# A nanobody against a bacterial type 11 methyltransferase

The surface this nanobody covers on its target, a bacterial type 11 methyltransferase, runs from a short helix and loop near the N-terminus across the strands near the C-terminus. Nonpolar side chains lie along those strands, with charged ones nearby. Structures and changes in binding alike are computed here, not measured at the bench.

Target sequence: MPHRCPWYLGYVLINPLRKLLQHPAKLLTPHVRPGFRVLEPGPGMGYFTLELARLVGPTGKVHVVDIEPRMLSALGRRAESKGLEKRIDMRLGRETSLGVGDLPGEIDFVLAFAVVHELGDAANFFREAAAAMKSGATLLLAEPAGHVSEALFAEECAAAKIAGLVAVDRPDIWRSHAAVFAKP

Starting nanobody: QVQLVESGGGLVQAGGSLRLSCAASGRIDGSYGTGWFRQAPGKEREFVAVVSRSGGFTDYAHSVKGRFTISRDNAKNTVYLQMNSLKPEDTAVYYCAVLAPLPPGGVKFYWGQGTQVTVSS

In silico complex, binder last:
Amino acid sequence: MPHRCPWYLGYVLINPLRKLLQHPAKLLTPHVRPGFRVLEPGPGMGYFTLELARLVGPTGKVHVVDIEPRMLSALGRRAESKGLEKRIDMRLGRETSLGVGDLPGEIDFVLAFAVVHELGDAANFFREAAAAMKSGATLLLAEPAGHVSEALFAEECAAAKIAGLVAVDRPDIWRSHAAVFAKP
Amino acid sequence: QVQLVESGGGLVQAGGSLRLSCAASGRIDGSYGTGWFRQAPGKEREFVAVVSRSGGFTDYAHSVKGRFTISRDNAKNTVYLQMNSLKPEDTAVYYCAVLAPLPPGGVKFYWGQGTQVTVSS
Repeated sequence: MPHRCPWYLGYVLINPLRKLLQHPAKLLTPHVRPGFRVLEPGPGMGYFTLELARLVGPTGKVHVVDIEPRMLSALGRRAESKGLEKRIDMRLGRETSLGVGDLPGEIDFVLAFAVVHELGDAANFFREAAAAMKSGATLLLAEPAGHVSEALFAEECAAAKIAGLVAVDRPDIWRSHAAVFAKP
Repeated sequence: QVQLVESGGGLVQAGGSLRLSCAASGRIDGSYGTGWFRQAPGKEREFVAVVSRSGGFTDYAHSVKGRFTISRDNAKNTVYLQMNSLKPEDTAVYYCAVLAPLPPGGVKFYWGQGTQVTVSS
């Protein structure tokens, strides 16, 4: 799961999806309600993170994981400026682990947006995410269609299924390959 | 509210076929669809196949793709699993489940009681 992309390269890789970043609520409101505990690996600049924090409300929590400390520091400052910092749990991840072993069965929703294709071990990612998810929790997997091929996306979906997740939807998300999985 | 009754299980020789049925009574508005799962002795329940409510989306576990076909008959409120080229490792209790969204966010699984499939060498 090493994420080696510099912060500016992250902008380049997801620039075709910038409309989603500008209006994150449309993507997220079908999946999140107040009180949810959410996991977001690879939050980038935190555009989805801040909206997730708004949506989960004061009783919810957004757990974010990144291997780049500068990304987490910038996210922290942005969250504080919006008064959302107490709803966000920032974690420094490792090449081999999301670092969420302390959250077994606690997560209501996982947002895997434009992150899995950068991981060295997608199978381990989905194994750890599935272990953290509650029964009935969902995971949204989305990848930029111009960067991630249908074949690579199918491999990511296969890894999610091996980890025990069930594909329940293929939402139409602008310029993306996307799937929603549920944990039985 | 929703009751699911599986049928069609039984004993079959390797290479044979069976057709499982999952008849639903009651109603769940806006379900994603219906799936089949199975549990062999000493193992965890695993996904086999799913079909959307409309029939337009299907998905299969790798181990059964090409051999099993899921389908639905909306007039009978029934989902079928056609199992061809059966192998001893397909031996399990097969469960159907309705997958109901809990908007916003979350899915409720409504499980049937299961039907035994045994594949002999």

Residues are numbered sequentially along each chain, not by an antibody scheme. The binder's CDR3 loop reaches from target P30, V32 and R33 to target G136 and the terminal stretch A182 to P184. Its framework residues F37 and F47 cover target V166, CDR2 meets target K161, A167 and R170, and CDR1 lies against target V168 and D169. Each design is made from, and compared with, the best so far, called the reference.

## CDR3 and CDR2 across the site

F109L, in CDR3, is predicted to bind much more weakly than the starting nanobody. Binder F109 rests against target A182, K183 and P184, and with leucine there the nanobody has no reliable placement. Leucine is also hydrophobic, so the breadth and flatness of the ring probably matter.

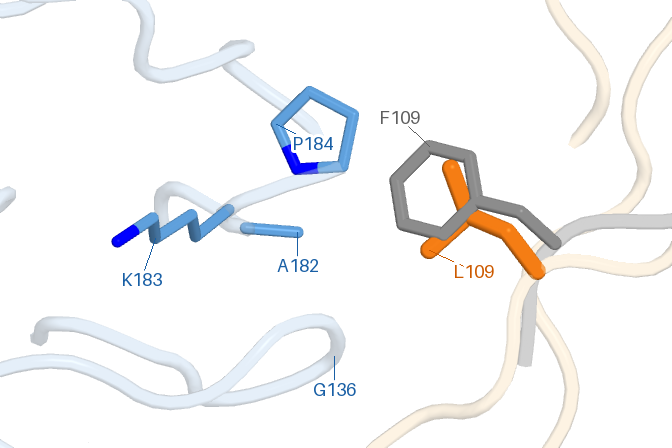
F109L beside target G136, A182, K183 and P184, with the old side chain gray, the new one orange and target residues blue. Throughout, dashed lines are the polar contacts of just the one model drawn; the text counts only contacts that most of the models share.

F57L+G105N, spanning CDR2 and CDR3, is expected to be a far weaker binder. In the reference, binder F57 lies on target A167 and R170, while the backbone of binder G105 hydrogen-bonds to target R33 and the P30 backbone. The modelled complex becomes uncertain. Either a smaller contact at 57 or crowding at 105 could be responsible.

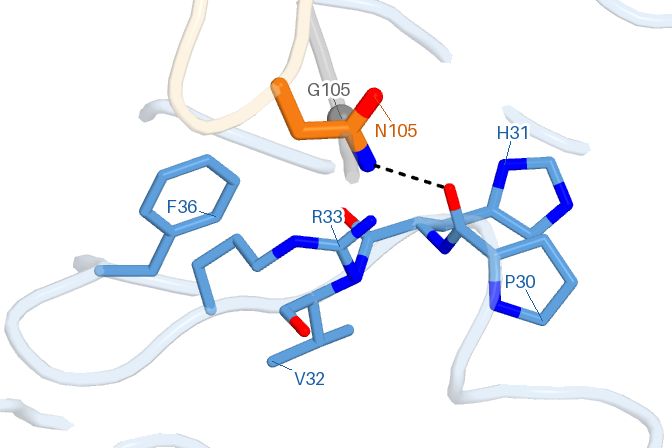
G105N with target P30, H31, V32, R33 and F36.

With P104L+F109Y, both in CDR3, predicted binding is much weaker. Binder P104 sits against target V32 and R33 and hydrogen-bonds to R33 through its backbone. Leucine gives up proline's rigidity, and tyrosine brings a hydroxyl to the target's C-terminal patch. No dependable binding geometry emerges, and the two effects cannot be separated.

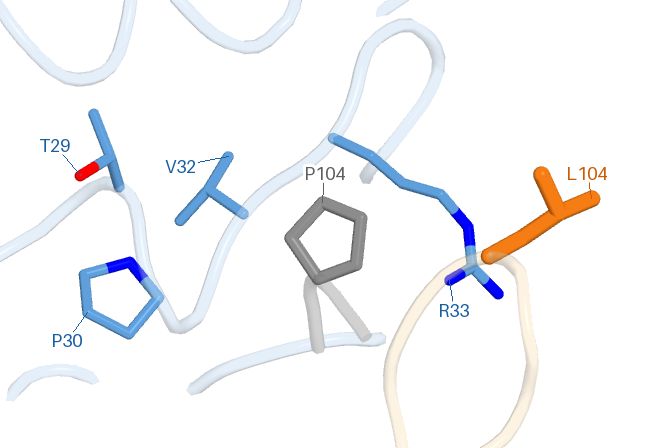
P104L laid onto the reference pose, near target T29, P30, V32 and R33.

D59Y, in CDR2, is predicted to bind more weakly. The aspartate forms a salt bridge with target K161. Tyrosine still touches that lysine and also reaches target A167, but it carries no charge. The added nonpolar contact apparently does not repay the lost ion pair.

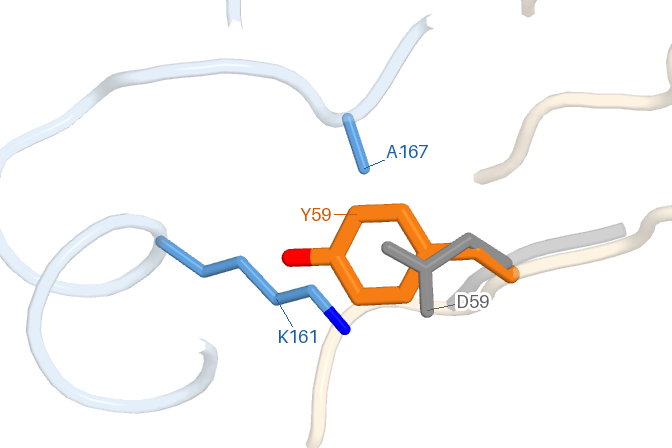
D59Y next to target K161 and A167.

The CDR3 substitution G105F gives a design expected to bind far more weakly. Glycine brings the binder's backbone close enough to hydrogen-bond with target P30 and R33, whereas the phenylalanine design cannot be placed with confidence. A side chain here may obstruct that approach or disfavor the loop's turn, which would also fit the earlier design containing G105N.

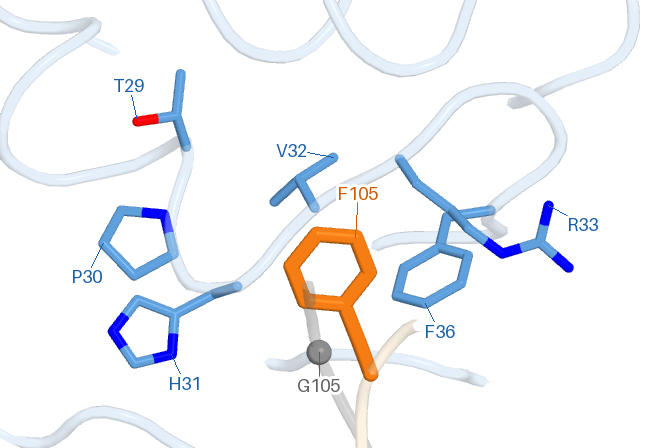
G105F beside target T29 to R33 and F36.

P104F+F109Y is predicted to be a much weaker binder. Proline's fit against target V32 and R33, and phenylalanine's against A182 to P184, give way to an unsettled complex. Neither an aliphatic nor an aromatic replacement at binder 104 has helped, but both designs contain F109Y, which could account for either loss.

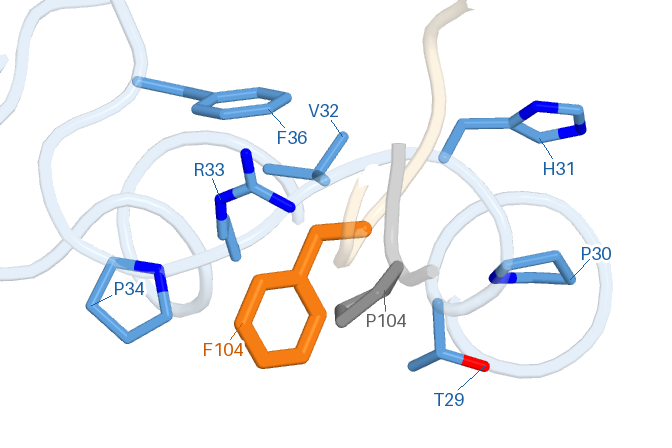
P104F laid onto the reference pose, with target T29 to P34 and F36.

In CDR2, F57Y+D59E weakens predicted binding sharply. Binder E59 keeps the salt bridge to target K161, but Y57 only grazes K161 and A167, where phenylalanine lay firmly on A167 and R170. That lost packing is a plausible cause, though the longer glutamate may also shift the loop. Chemically conservative substitutions need not conserve a fit.

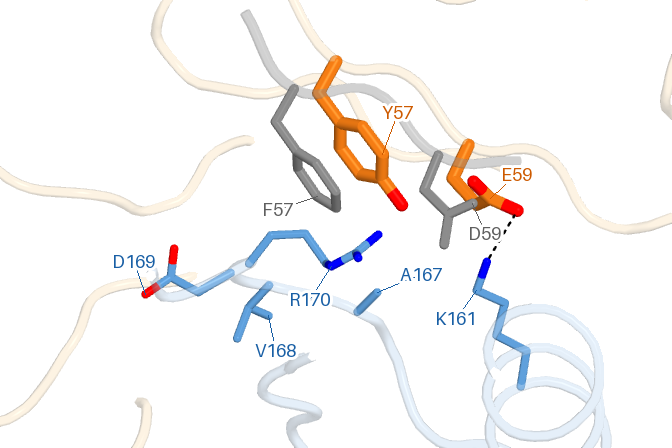
F57Y+D59E with target K161 and A167 to R170.

The CDR3 design P104Y+G106L is expected to bind much more weakly. Binder Y104 retains target V32 and R33 and adds F36. Binder L106 also meets F36, where glycine had brushed target G136 and T138, and binder W111 gains contact with target P184. However, the backbones of binder L102 and G105 lose their hydrogen bonds to R33. The larger side chains seem to gain packing at the expense of more valuable backbone interactions.

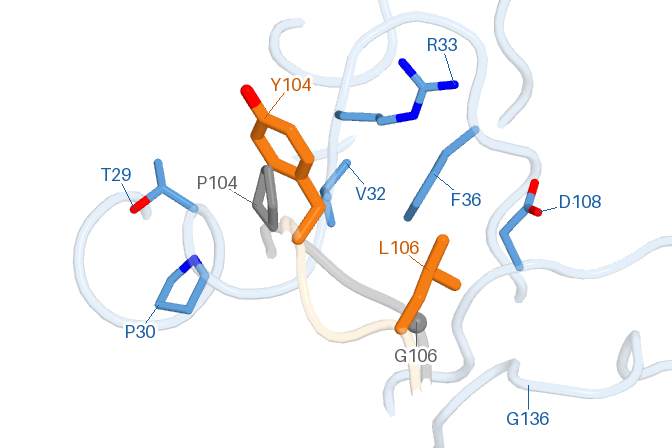
P104Y+G106L among target P30, V32, R33, F36 and G136.

D59Y+L102I is predicted to bind far more weakly. Binder Y59 again trades the salt bridge with target K161 for contact with A167, while I102 in CDR3 keeps leucine's backbone hydrogen bond to target R33. The loss exceeds that of D59Y alone, suggesting a further cost from isoleucine that the contacts do not explain.

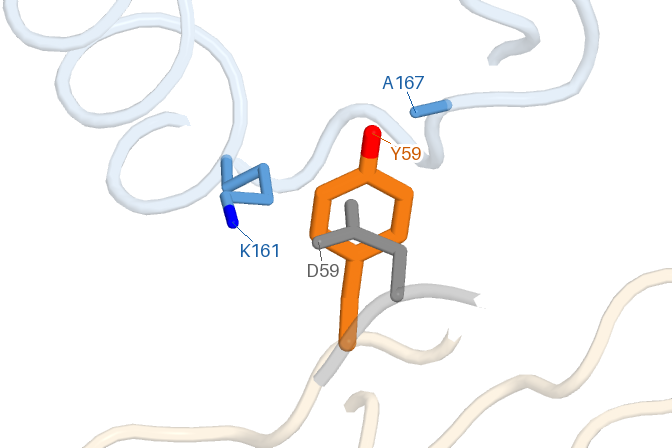
D59Y, from D59Y+L102I, beside target K161 and A167.

For D59N+F109V, the prediction is much weaker binding. Asparagine cannot form an ion pair with target K161, and valine offers less surface than phenylalanine to target A182, K183 and P184. Either could matter, but the complex is too uncertain to show new contacts. The starting nanobody remains the reference.

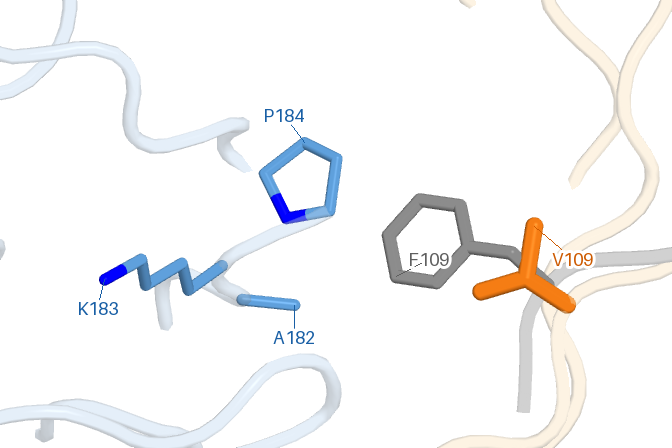
F109V laid onto the reference pose, against target A182, K183 and P184.

## Around target V168 and D169

Y32L+P103E, in CDR1 and CDR3, is predicted to bind more tightly. Binder Y32 lay against target V168 and D169, whereas L32 makes no persistent contact in this design. Binder E103, like the proline before it, only skims target R33, and neighboring P104 gains contact with target P30. A small adjustment of CDR3 or an acidic group near the arginine might help, but the contacts offer no clear explanation. Both substitutions pass into the new reference.

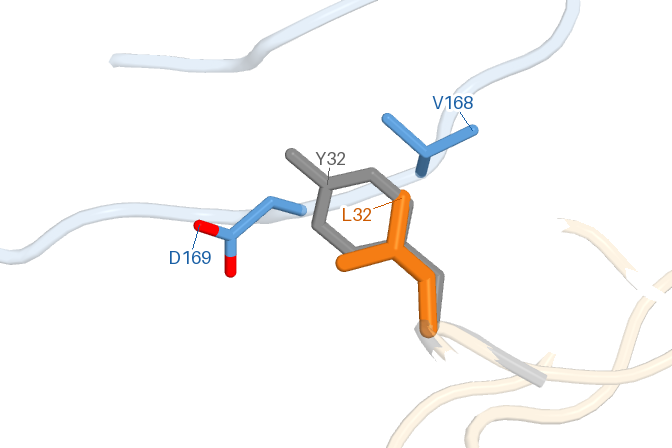
Y32L near target V168 and D169.

Adding L99I+P101R in CDR3 gives what is expected to be a stronger binder. Binder I99 settles onto target V168, which leucine scarcely reached. Binder R101 forms a salt bridge with target D169, where proline had no lasting contact, and binder V107 now also presses against target G136. Nonpolar packing beside a complementary charge pair suits this strand, although neither substitution is tested alone. This design becomes the reference.

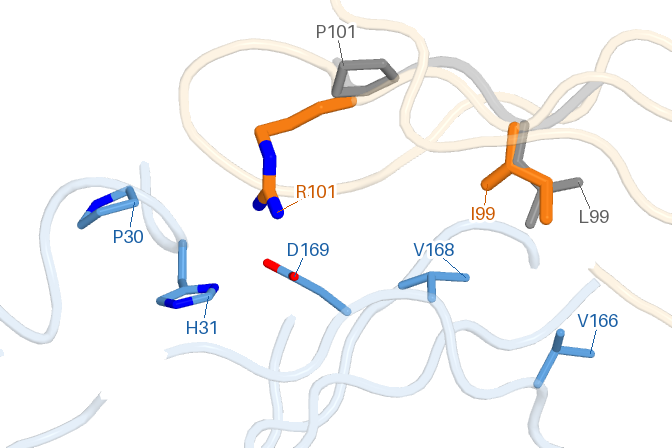
L99I+P101R with target P30, H31, V166, V168 and D169.

## The target's C-terminus and K161

F109H is predicted to bind much more weakly than this reference. The phenyl ring's contact with target A182, K183 and P184 is replaced by no trustworthy arrangement. Histidine is flat and aromatic but smaller and more polar. Taken with F109L, this suggests that the patch favors a ring that is both broad and nonpolar.

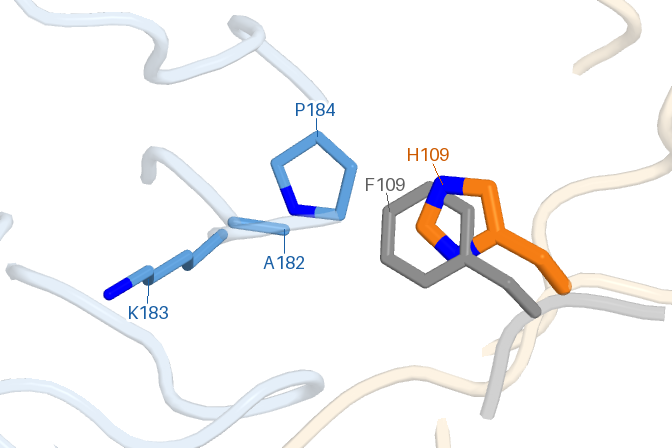
F109H against target A182, K183 and P184.

A far weaker binder is expected from D59S+F109Y. Binder S59 makes a hydrogen bond to target K161 in place of the salt bridge. Binder Y109 stays on target K183 and P184 but leaves A182, perhaps because its hydroxyl displaces the ring. Both sites give something up, so neither can take all the blame.

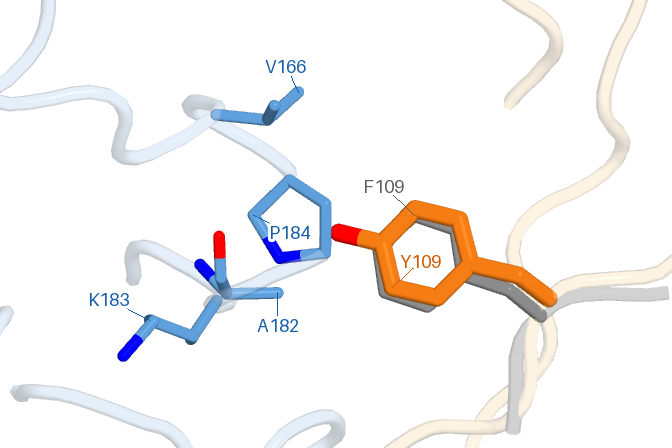
F109Y with target V166, A182, K183 and P184.

## From the target's R33 loop to its V168 strand

R101T+G105T, in CDR3, greatly weakens predicted binding. Threonine at 101 cannot supply arginine's salt bridge to target D169. At 105 it puts a branched side chain where glycine's backbone bonded to target P30 and R33. The nanobody's position becomes doubtful, as in the other designs that replace G105, though the lost charge may contribute.

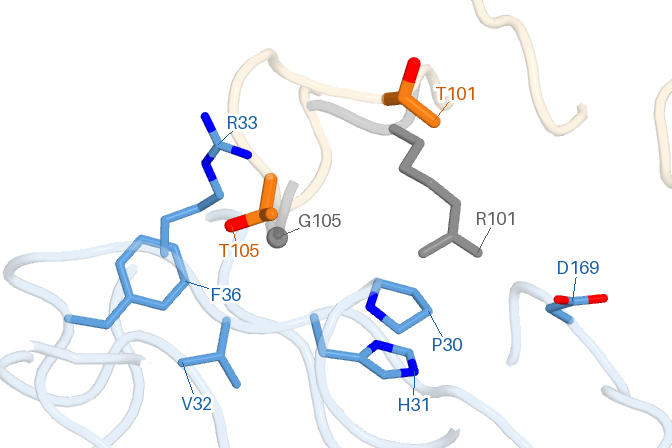
R101T+G105T with target P30 to R33, F36 and D169.

V50W+G106Y, in CDR2 and CDR3, is expected to bind far more weakly. Binder V50 only brushed target A167, and G106 lightly touched target H31, F36, G136 and T138. Now W50 lies on target V168 and Y106 on target R33, while binder E103 gains a salt bridge to R33 and V107 meets T138. Against this, binder R101 loses its salt bridge to target D169, F37 leaves target P184, and P104 leaves target V32. The large rings probably shift the interface as a whole, and neither is kept.

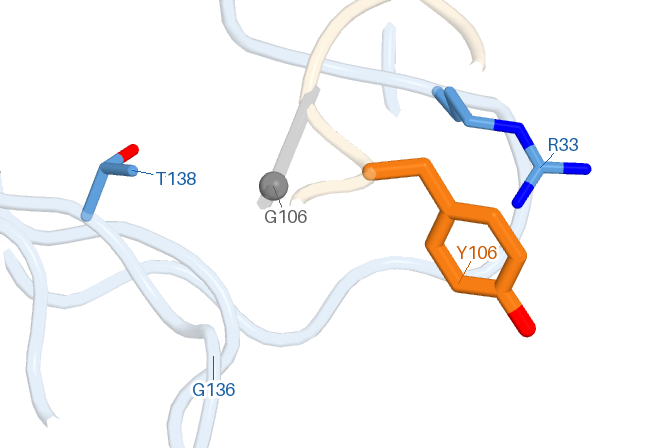
G106Y beside target R33, G136 and T138.

G33V, in CDR1, is predicted to bind more tightly. The binder's glycine had no stable contact, whereas valine rests on target V168. Binder F57 also reaches V168, and the backbone of framework Y60 hydrogen-bonds to target K161. Binder F37 loses target P184 and P104 loses target V32, so those contacts appear dispensable. Valine plausibly fills a small nonpolar gap, and as the only substitution it earns the credit and is carried forward.

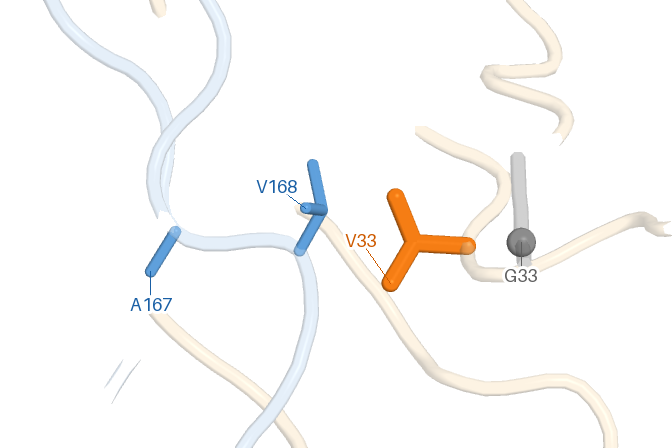
G33V next to target A167 and V168.

## The whole interface

The best design carries Y32L+G33V+L99I+P101R+P103E and is predicted to bind much more tightly than the starting nanobody. Its interface is modelled with confidence, and in it binder L32 also lies against target V168.

Final nanobody: QVQLVESGGGLVQAGGSLRLSCAASGRIDGSLVTGWFRQAPGKEREFVAVVSRSGGFTDYAHSVKGRFTISRDNAKNTVYLQMNSLKPEDTAVYYCAVIARLEPGGVKFYWGQGTQVTVSS

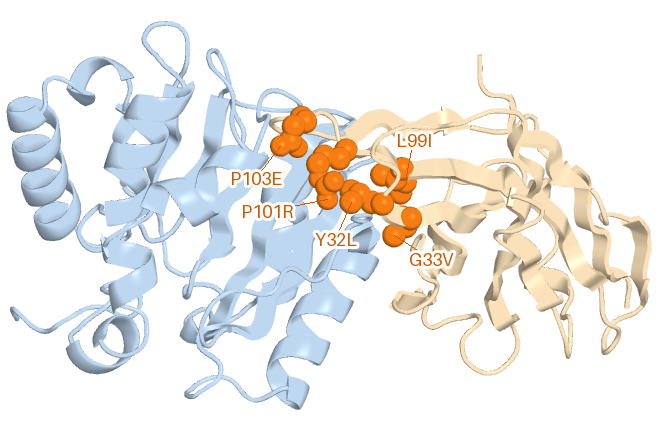
The final complex, with the target pale blue, the binder pale orange and side chains that differ from the start as orange spheres.

The predictions favor a nonpolar cover for the target's strands: binder L32, V33, F57 and I99 around target V168, framework F37 and F47 on target V166, and F109 on target A182 to P184. Beside it they favor complementary charges, with binder D59 facing target K161 and R101 placed to pair with target D169, although that salt bridge is not among the final model's steady contacts. They also favor a compact CDR3 tip, P104, G105, G106 and V107, whose backbone can hydrogen-bond to target P30, R33 and G136.

Single substitutions argue against leucine or histidine at binder 109, a bulky side chain at 105, and tyrosine in place of the charge at 59. Paired substitutions argue, less directly, against replacing F57 or P104 and against adding bulk at 50 or 106. On this surface, the predictions favor modest side chains that fill space around target V168 while leaving the backbone hydrogen bonds of CDR3 intact.